An arginine on a helix, with a second arginine one turn away, marked the site where a nanobody (VHH) was modelled against a SAM domain-containing protein from teleost fish.

Target sequence: MGHSCDISRMHCGIFVSKRVSLWSVEDVFEWVKDQFPAHTSMLHTAIIQHAISGRALLRLKDYHLEVLGVESEQQQKEILQDLLLLRVQEEINELSDICSATSAGL

Starting nanobody: QLQLVESGGGLVQAGGSLRLSCTASGSAVNEGWFRQGPGKEREFVAVIEVGNGAAYYVDSVKGRFTISRDNAKNTLYLQMNSLKSEDTAVYYCAAKQDPDAVDWAYWGKGTRVTVSS

All structures and binding changes were a model's predictions, not measurements. Numbering is sequential along each chain and follows no antibody scheme. Every mutation was in the binder, and the starting design was the first running best.

Variant 1 was D100E/W104Y. Binder Asp100 had formed salt bridges with target Arg55 and Arg59, while Trp104 had hydrogen-bonded to the target's Gln49 backbone and rested against His50 and Ala51. Predicted binding improved, and both mutations were kept. Glu100 retained both bridges; Tyr104 retained the hydrogen bond and lay against Gln49 and His50. Neither could be credited from this pairing alone.

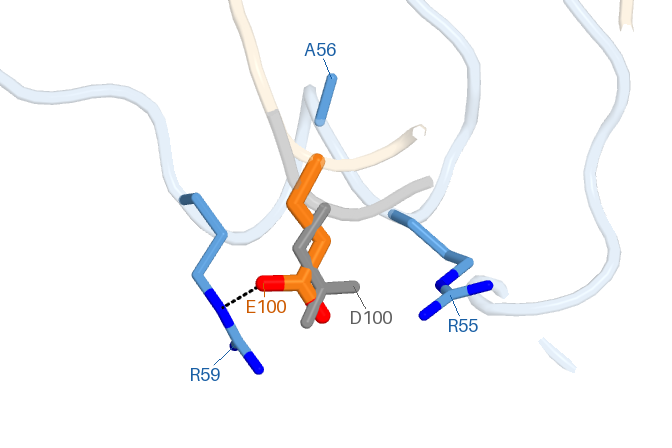
D100E beside target Arg55, Ala56 and Arg59, with the old side chain gray, the new one orange and target residues blue. Here and below, any dashes link polar atoms that lie close in one sampled model; the discussion ignores those that don't recur across predictions.

Variant 2, D103F, replaced an aspartate that only grazed target His50 and Val67. The modelled interface improved, making this the running best. Phe103 settled against target His64, Val67 and Leu68, although binder Val102 lost contact with target Ile52. The ring probably covered a largely nonpolar helical surface that suited a carboxylate poorly.

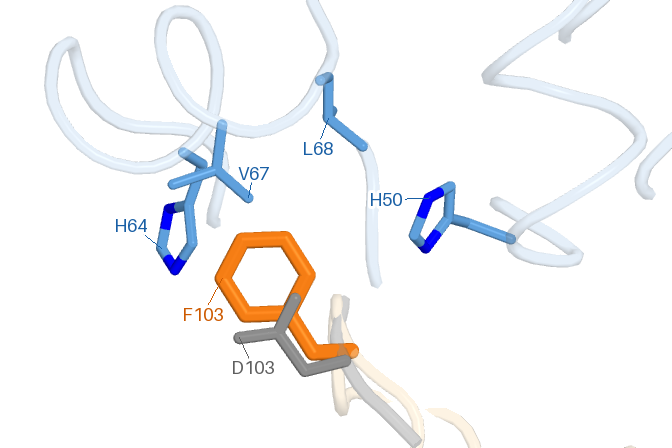
D103F with target His50, His64, Val67 and Leu68.

Variant 3 was V47Y/F103L. Binder Val47 had brushed target Ile48 and Ala51, and Phe103 had covered the His64, Val67 and Leu68 patch. Predicted binding was greatly reduced, and the pair was dropped. Leu103 met target His50, Val67 and Leu68, while Tyr47 hardly reached Ser53. Binder Glu49 and Tyr56 lost their packing against target Val25, so the bulky tyrosine may have displaced its neighbours, though losing the ring at 103 could also have mattered.

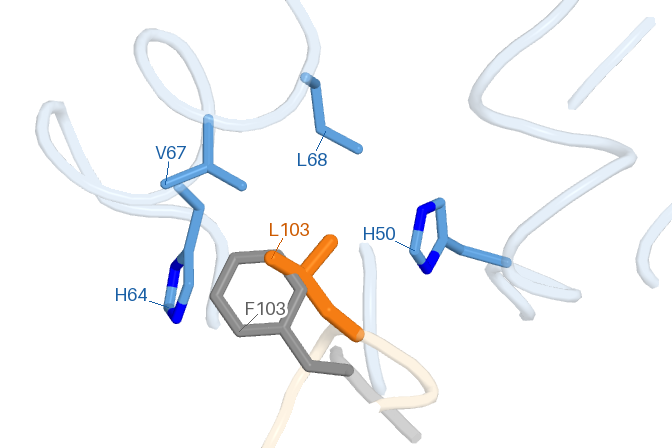
F103L with target His50, His64, Val67 and Leu68.

Variant 4 introduced E49W/Y56I. Binder Glu49 had touched target Ser24 and Val25 and hydrogen-bonded to the latter's backbone; Tyr56 had leaned on target Val25 and Ile48. This was expected to be a much weaker binder and was set aside. No reliable pose emerged. Crowding by tryptophan and loss of the tyrosine's broad surface were both plausible causes.

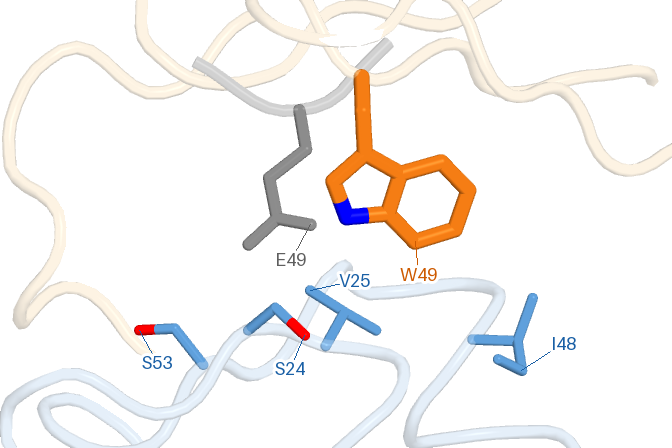
E49W with target Ser24, Val25, Ile48 and Ser53.

Variant 5, E100D, shortened the acid bridging target Arg55 and Arg59. Predicted binding was reduced, so Glu100 stayed. Asp100 touched both arginines but formed a salt bridge only with Arg55. Glutamate's extra methylene probably made the pair easier to engage, although aspartate had bridged both in the starting design.

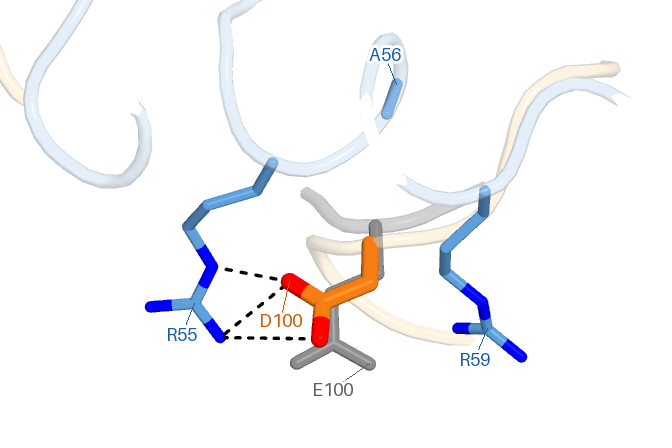
E100D with target Arg55, Ala56 and Arg59.

Variant 6, K96R/E100D, combined that shortening with a change at binder Lys96, which had hydrogen-bonded to the backbone of target His50 and Ala51. The modelled interface deteriorated sharply, and neither mutation was kept. Asp100 bridged both arginines here, but Arg96 bonded only to His50. The larger loss than with E100D alone implicated Arg96, whose flat guanidinium may have fitted the backbone less well than lysine's compact amine.

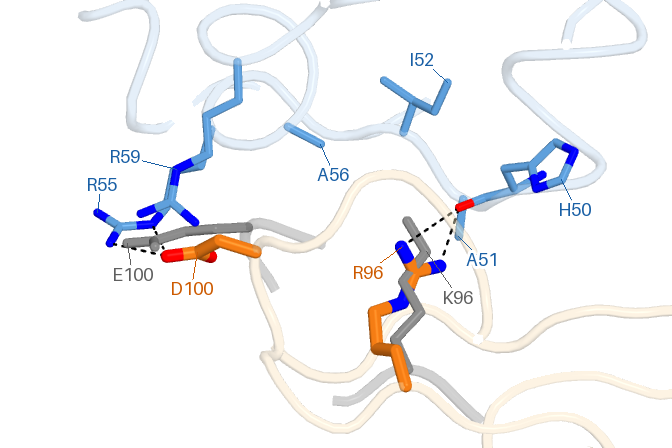
K96R/E100D with target His50, Ala51, Ile52, Arg55, Ala56 and Arg59.

Variant 7 was F103Y/Y104E. Binder Phe103 had sat against target His64, Val67 and Leu68, and Tyr104 against Gln49 and His50. The pair was predicted to diminish binding greatly and was discarded. The binder could not be placed with confidence. A hydroxyl on the nonpolar patch, or a charge replacing the neighbouring ring, might each have been costly to bury.

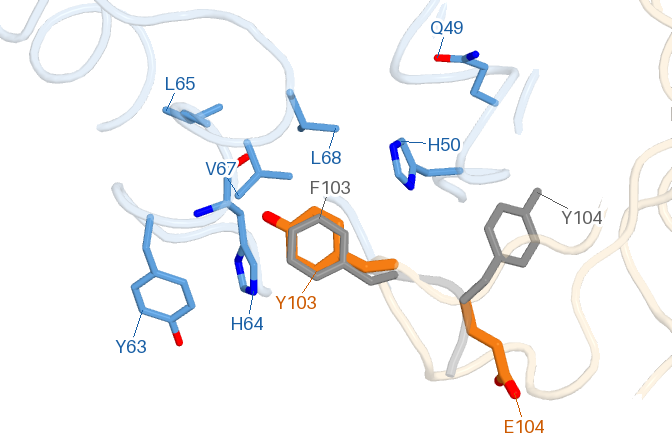
F103Y/Y104E with target Gln49, His50, Tyr63, His64, Leu65, Val67 and Leu68.

Variant 8, E100R, reversed the charge of the residue paired with target Arg55 and Arg59. Predicted binding was much reduced, and the running best stood. The pose was uncertain, but trading two salt bridges for repulsion among arginines was a likely explanation.

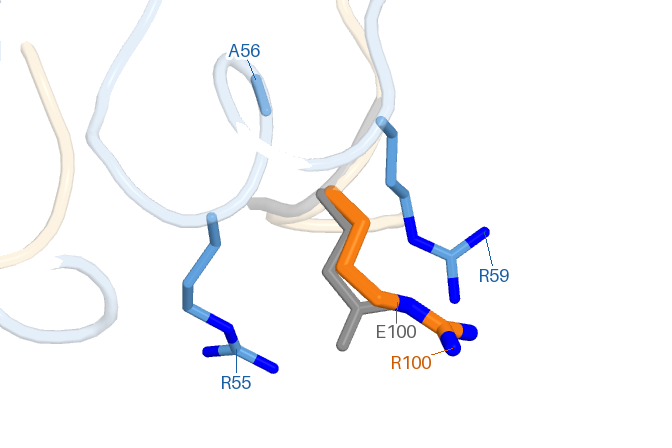
E100R laid onto the earlier design's pose, with target Arg55, Ala56 and Arg59.

Variant 9, K96T/E100T, put threonines in place of the lysine bonded to the target's His50 and Ala51 backbone and the glutamate paired with its arginines. A far weaker binder was expected, and it was not carried forward. There was no dependable pose to inspect. Short, neutral threonine presumably supplied neither the lysine's reach nor the glutamate's charge.

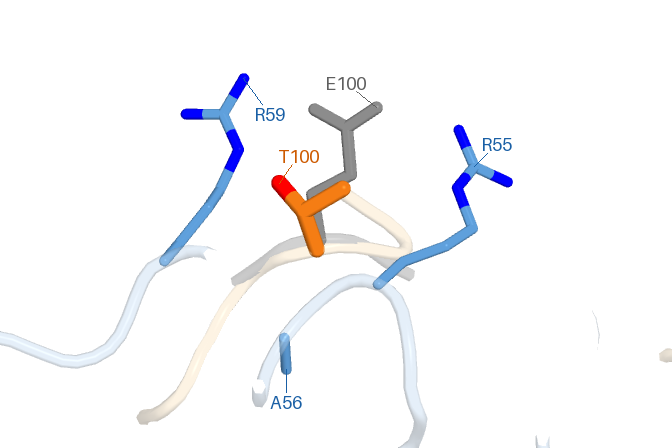
E100T laid onto the earlier design's pose, with target Arg55, Ala56 and Arg59.

Variant 10 was A28T/Y104W. Binder Ala28 had made no consistent target contact; Tyr104 had touched target Gln49 and His50 and bonded to the Gln49 backbone. The pair was predicted to boost binding and became the running best. Trp104 kept that bond and covered His50 and Ala51, while binder Pro99 gained a main-chain hydrogen bond with target Ala56. Thr28 also lacked steady contact, making the larger ring the likelier contributor, though it was not tested alone.

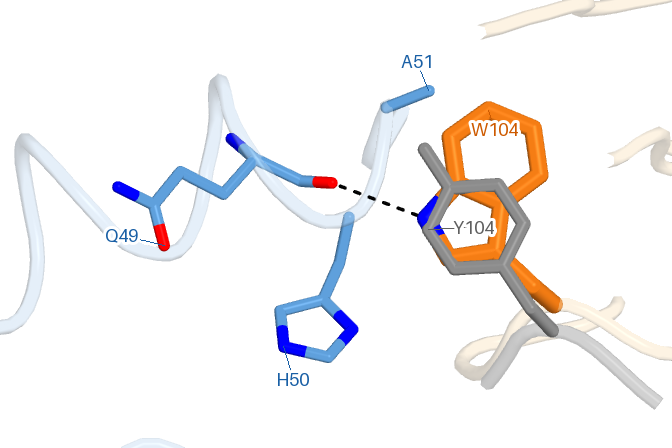
Y104W with target Gln49, His50 and Ala51.

Variant 11, E100D/F103E, changed the arginine-bridging glutamate and the phenylalanine, which by now touched target His50 as well as His64, Val67 and Leu68. The modelled interface deteriorated, and both mutations were dropped. Asp100 kept both salt bridges but packed only against Arg59, and Glu103 found no lasting partner. This again suggested that the patch preferred a nonpolar side chain to an acid.

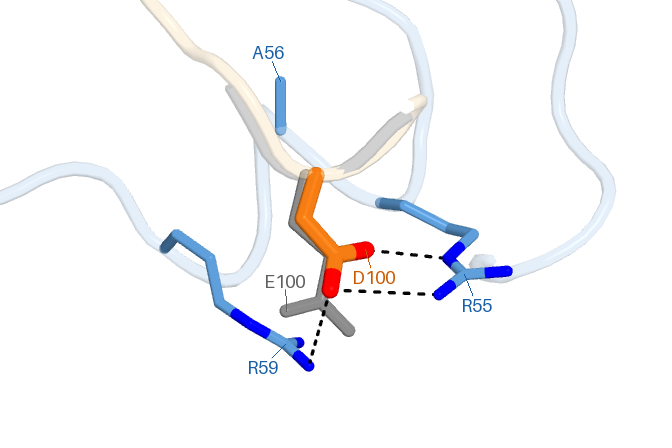
E100D with target Arg55, Ala56 and Arg59.

Variant 12, K96Y/E100Q, altered the binder's links to the target's His50 and Ala51 backbone and to Arg55 and Arg59. Predicted binding fell steeply, leaving the running best in place. The model settled on no trustworthy arrangement. Tyrosine probably could not reproduce lysine's hydrogen bonds, and glutamine lacked the charge for salt bridges.

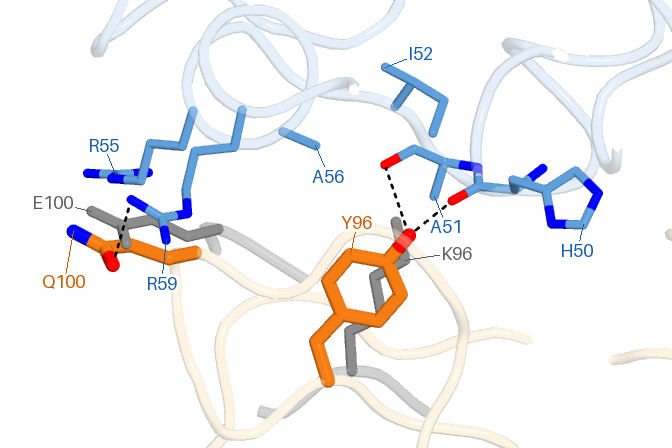
K96Y/E100Q with target His50, Ala51, Ile52, Arg55, Ala56 and Arg59.

Variant 13 was E49L/P99R. Binder Glu49 had contacted target Ser24 and Val25, while Pro99 had lain against target Arg55 and bonded to the Ala56 backbone. This was expected to be a weaker binder and was not kept. Leu49 touched Val25 without the backbone hydrogen bond, and Arg99 made a backbone hydrogen bond with target Ser53 but brought positive charge near Arg55. The lost bonds and repulsion apparently outweighed new hydrogen bonds from binder Asn52 and Tyr56 to target Glu26.

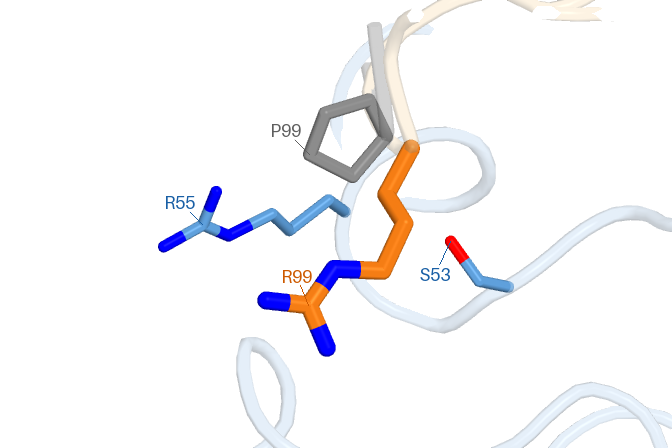
P99R with target Ser53 and Arg55.

Variant 14 repeated E100R, now alongside Thr28 and Trp104, again replacing the partner of target Arg55 and Arg59. The modelled interface deteriorated severely, and Glu100 was retained. This time Arg100 was placed against both arginines, with its charge close to Arg59, supporting the earlier inference of repulsion.

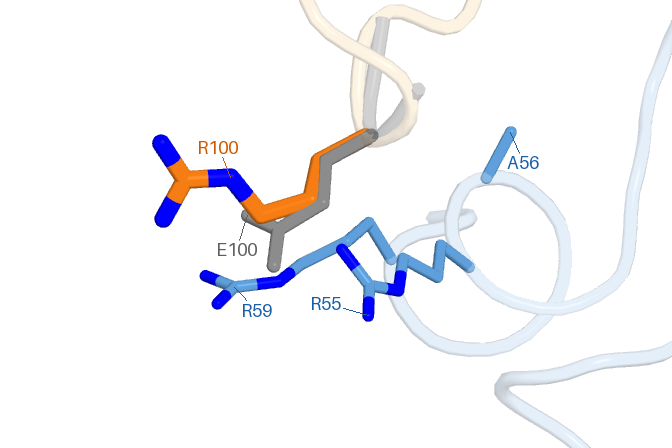
E100R with target Arg55, Ala56 and Arg59.

Variant 15, E49V/E100Q, neutralized two binder glutamates, one beside target Ser24 and Val25 and the other at the arginine pair. Predicted binding was reduced, and the variant was set aside. Val49 made no persistent contact, Gln100 touched and hydrogen-bonded to Arg59 alone, and binder Pro99 lost its bond to target Ala56. Glutamine seemed a partial substitute, hinting that K96Y had contributed to the steeper fall in variant 12.

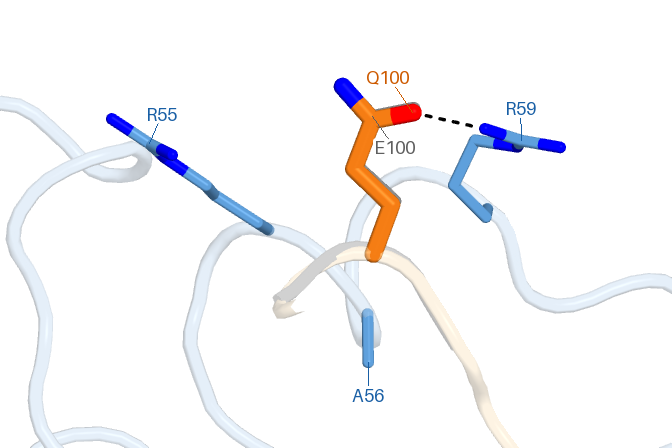
E100Q with target Arg55, Ala56 and Arg59.

Variant 16, V102L, enlarged a valine nestled against target Leu60 and His64. It was predicted to diminish binding, so Val102 stayed. Leu102 additionally reached target Ile52 and Ala56, and binder Glu49 and Tyr56 gained contacts with target Glu26, but the bond from binder Pro99 to Ala56 disappeared. The extra bulk may have nudged the binder's loop, costing more than the added contacts returned.

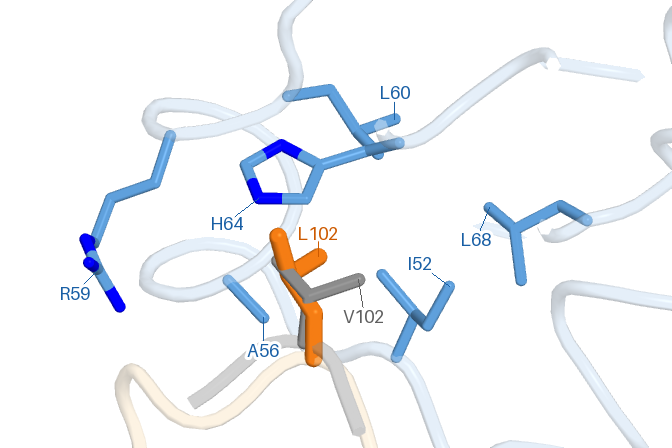
V102L with target Ile52, Ala56, Arg59, Leu60, His64 and Leu68.

The overall best was variant 10, carrying A28T/D100E/D103F relative to the start, with position 104 back at tryptophan. Its interface was confidently modelled, and it was expected to be a much stronger binder than the starting design.

Final nanobody: QLQLVESGGGLVQAGGSLRLSCTASGSTVNEGWFRQGPGKEREFVAVIEVGNGAAYYVDSVKGRFTISRDNAKNTLYLQMNSLKSEDTAVYYCAAKQDPEAVFWAYWGKGTRVTVSS

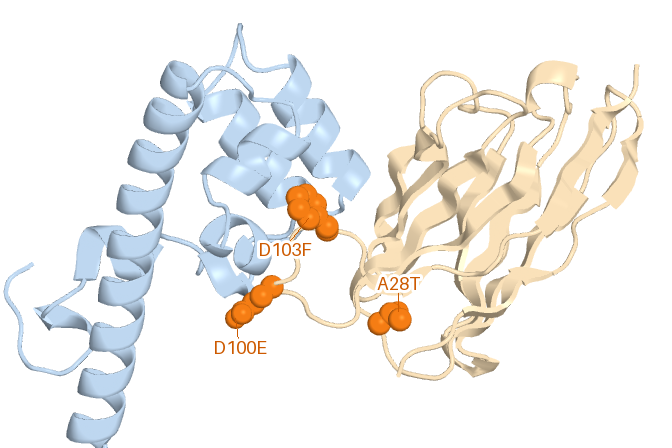
The whole final complex, with the target pale blue, the binder pale orange and side chains that differ from the start as orange spheres.

Against this target, the predictions favored a binder loop combining charge, hydrogen bonds and aromatic packing. Glutamate at 100 best suited the target's Arg55 and Arg59, and lysine at 96 suited the backbone of His50 and Ala51. Phenylalanine at 103 covered the target's His64, Val67 and Leu68 patch, while tryptophan at 104, the apparent preference over tyrosine, bonded to the Gln49 backbone and covered His50 and Ala51. Binder Pro99 and a compact Val102 completed the loop, with Glu49 and Tyr56 providing a second foothold around target Val25.

The predictions most clearly disfavored positive charge facing the arginines, and also a shorter acid at 100, an acid at 103 and leucine at 102. Replacing binder Lys96, Glu49 or Tyr56, or enlarging Val47, also fared poorly, though that evidence came only from paired mutations.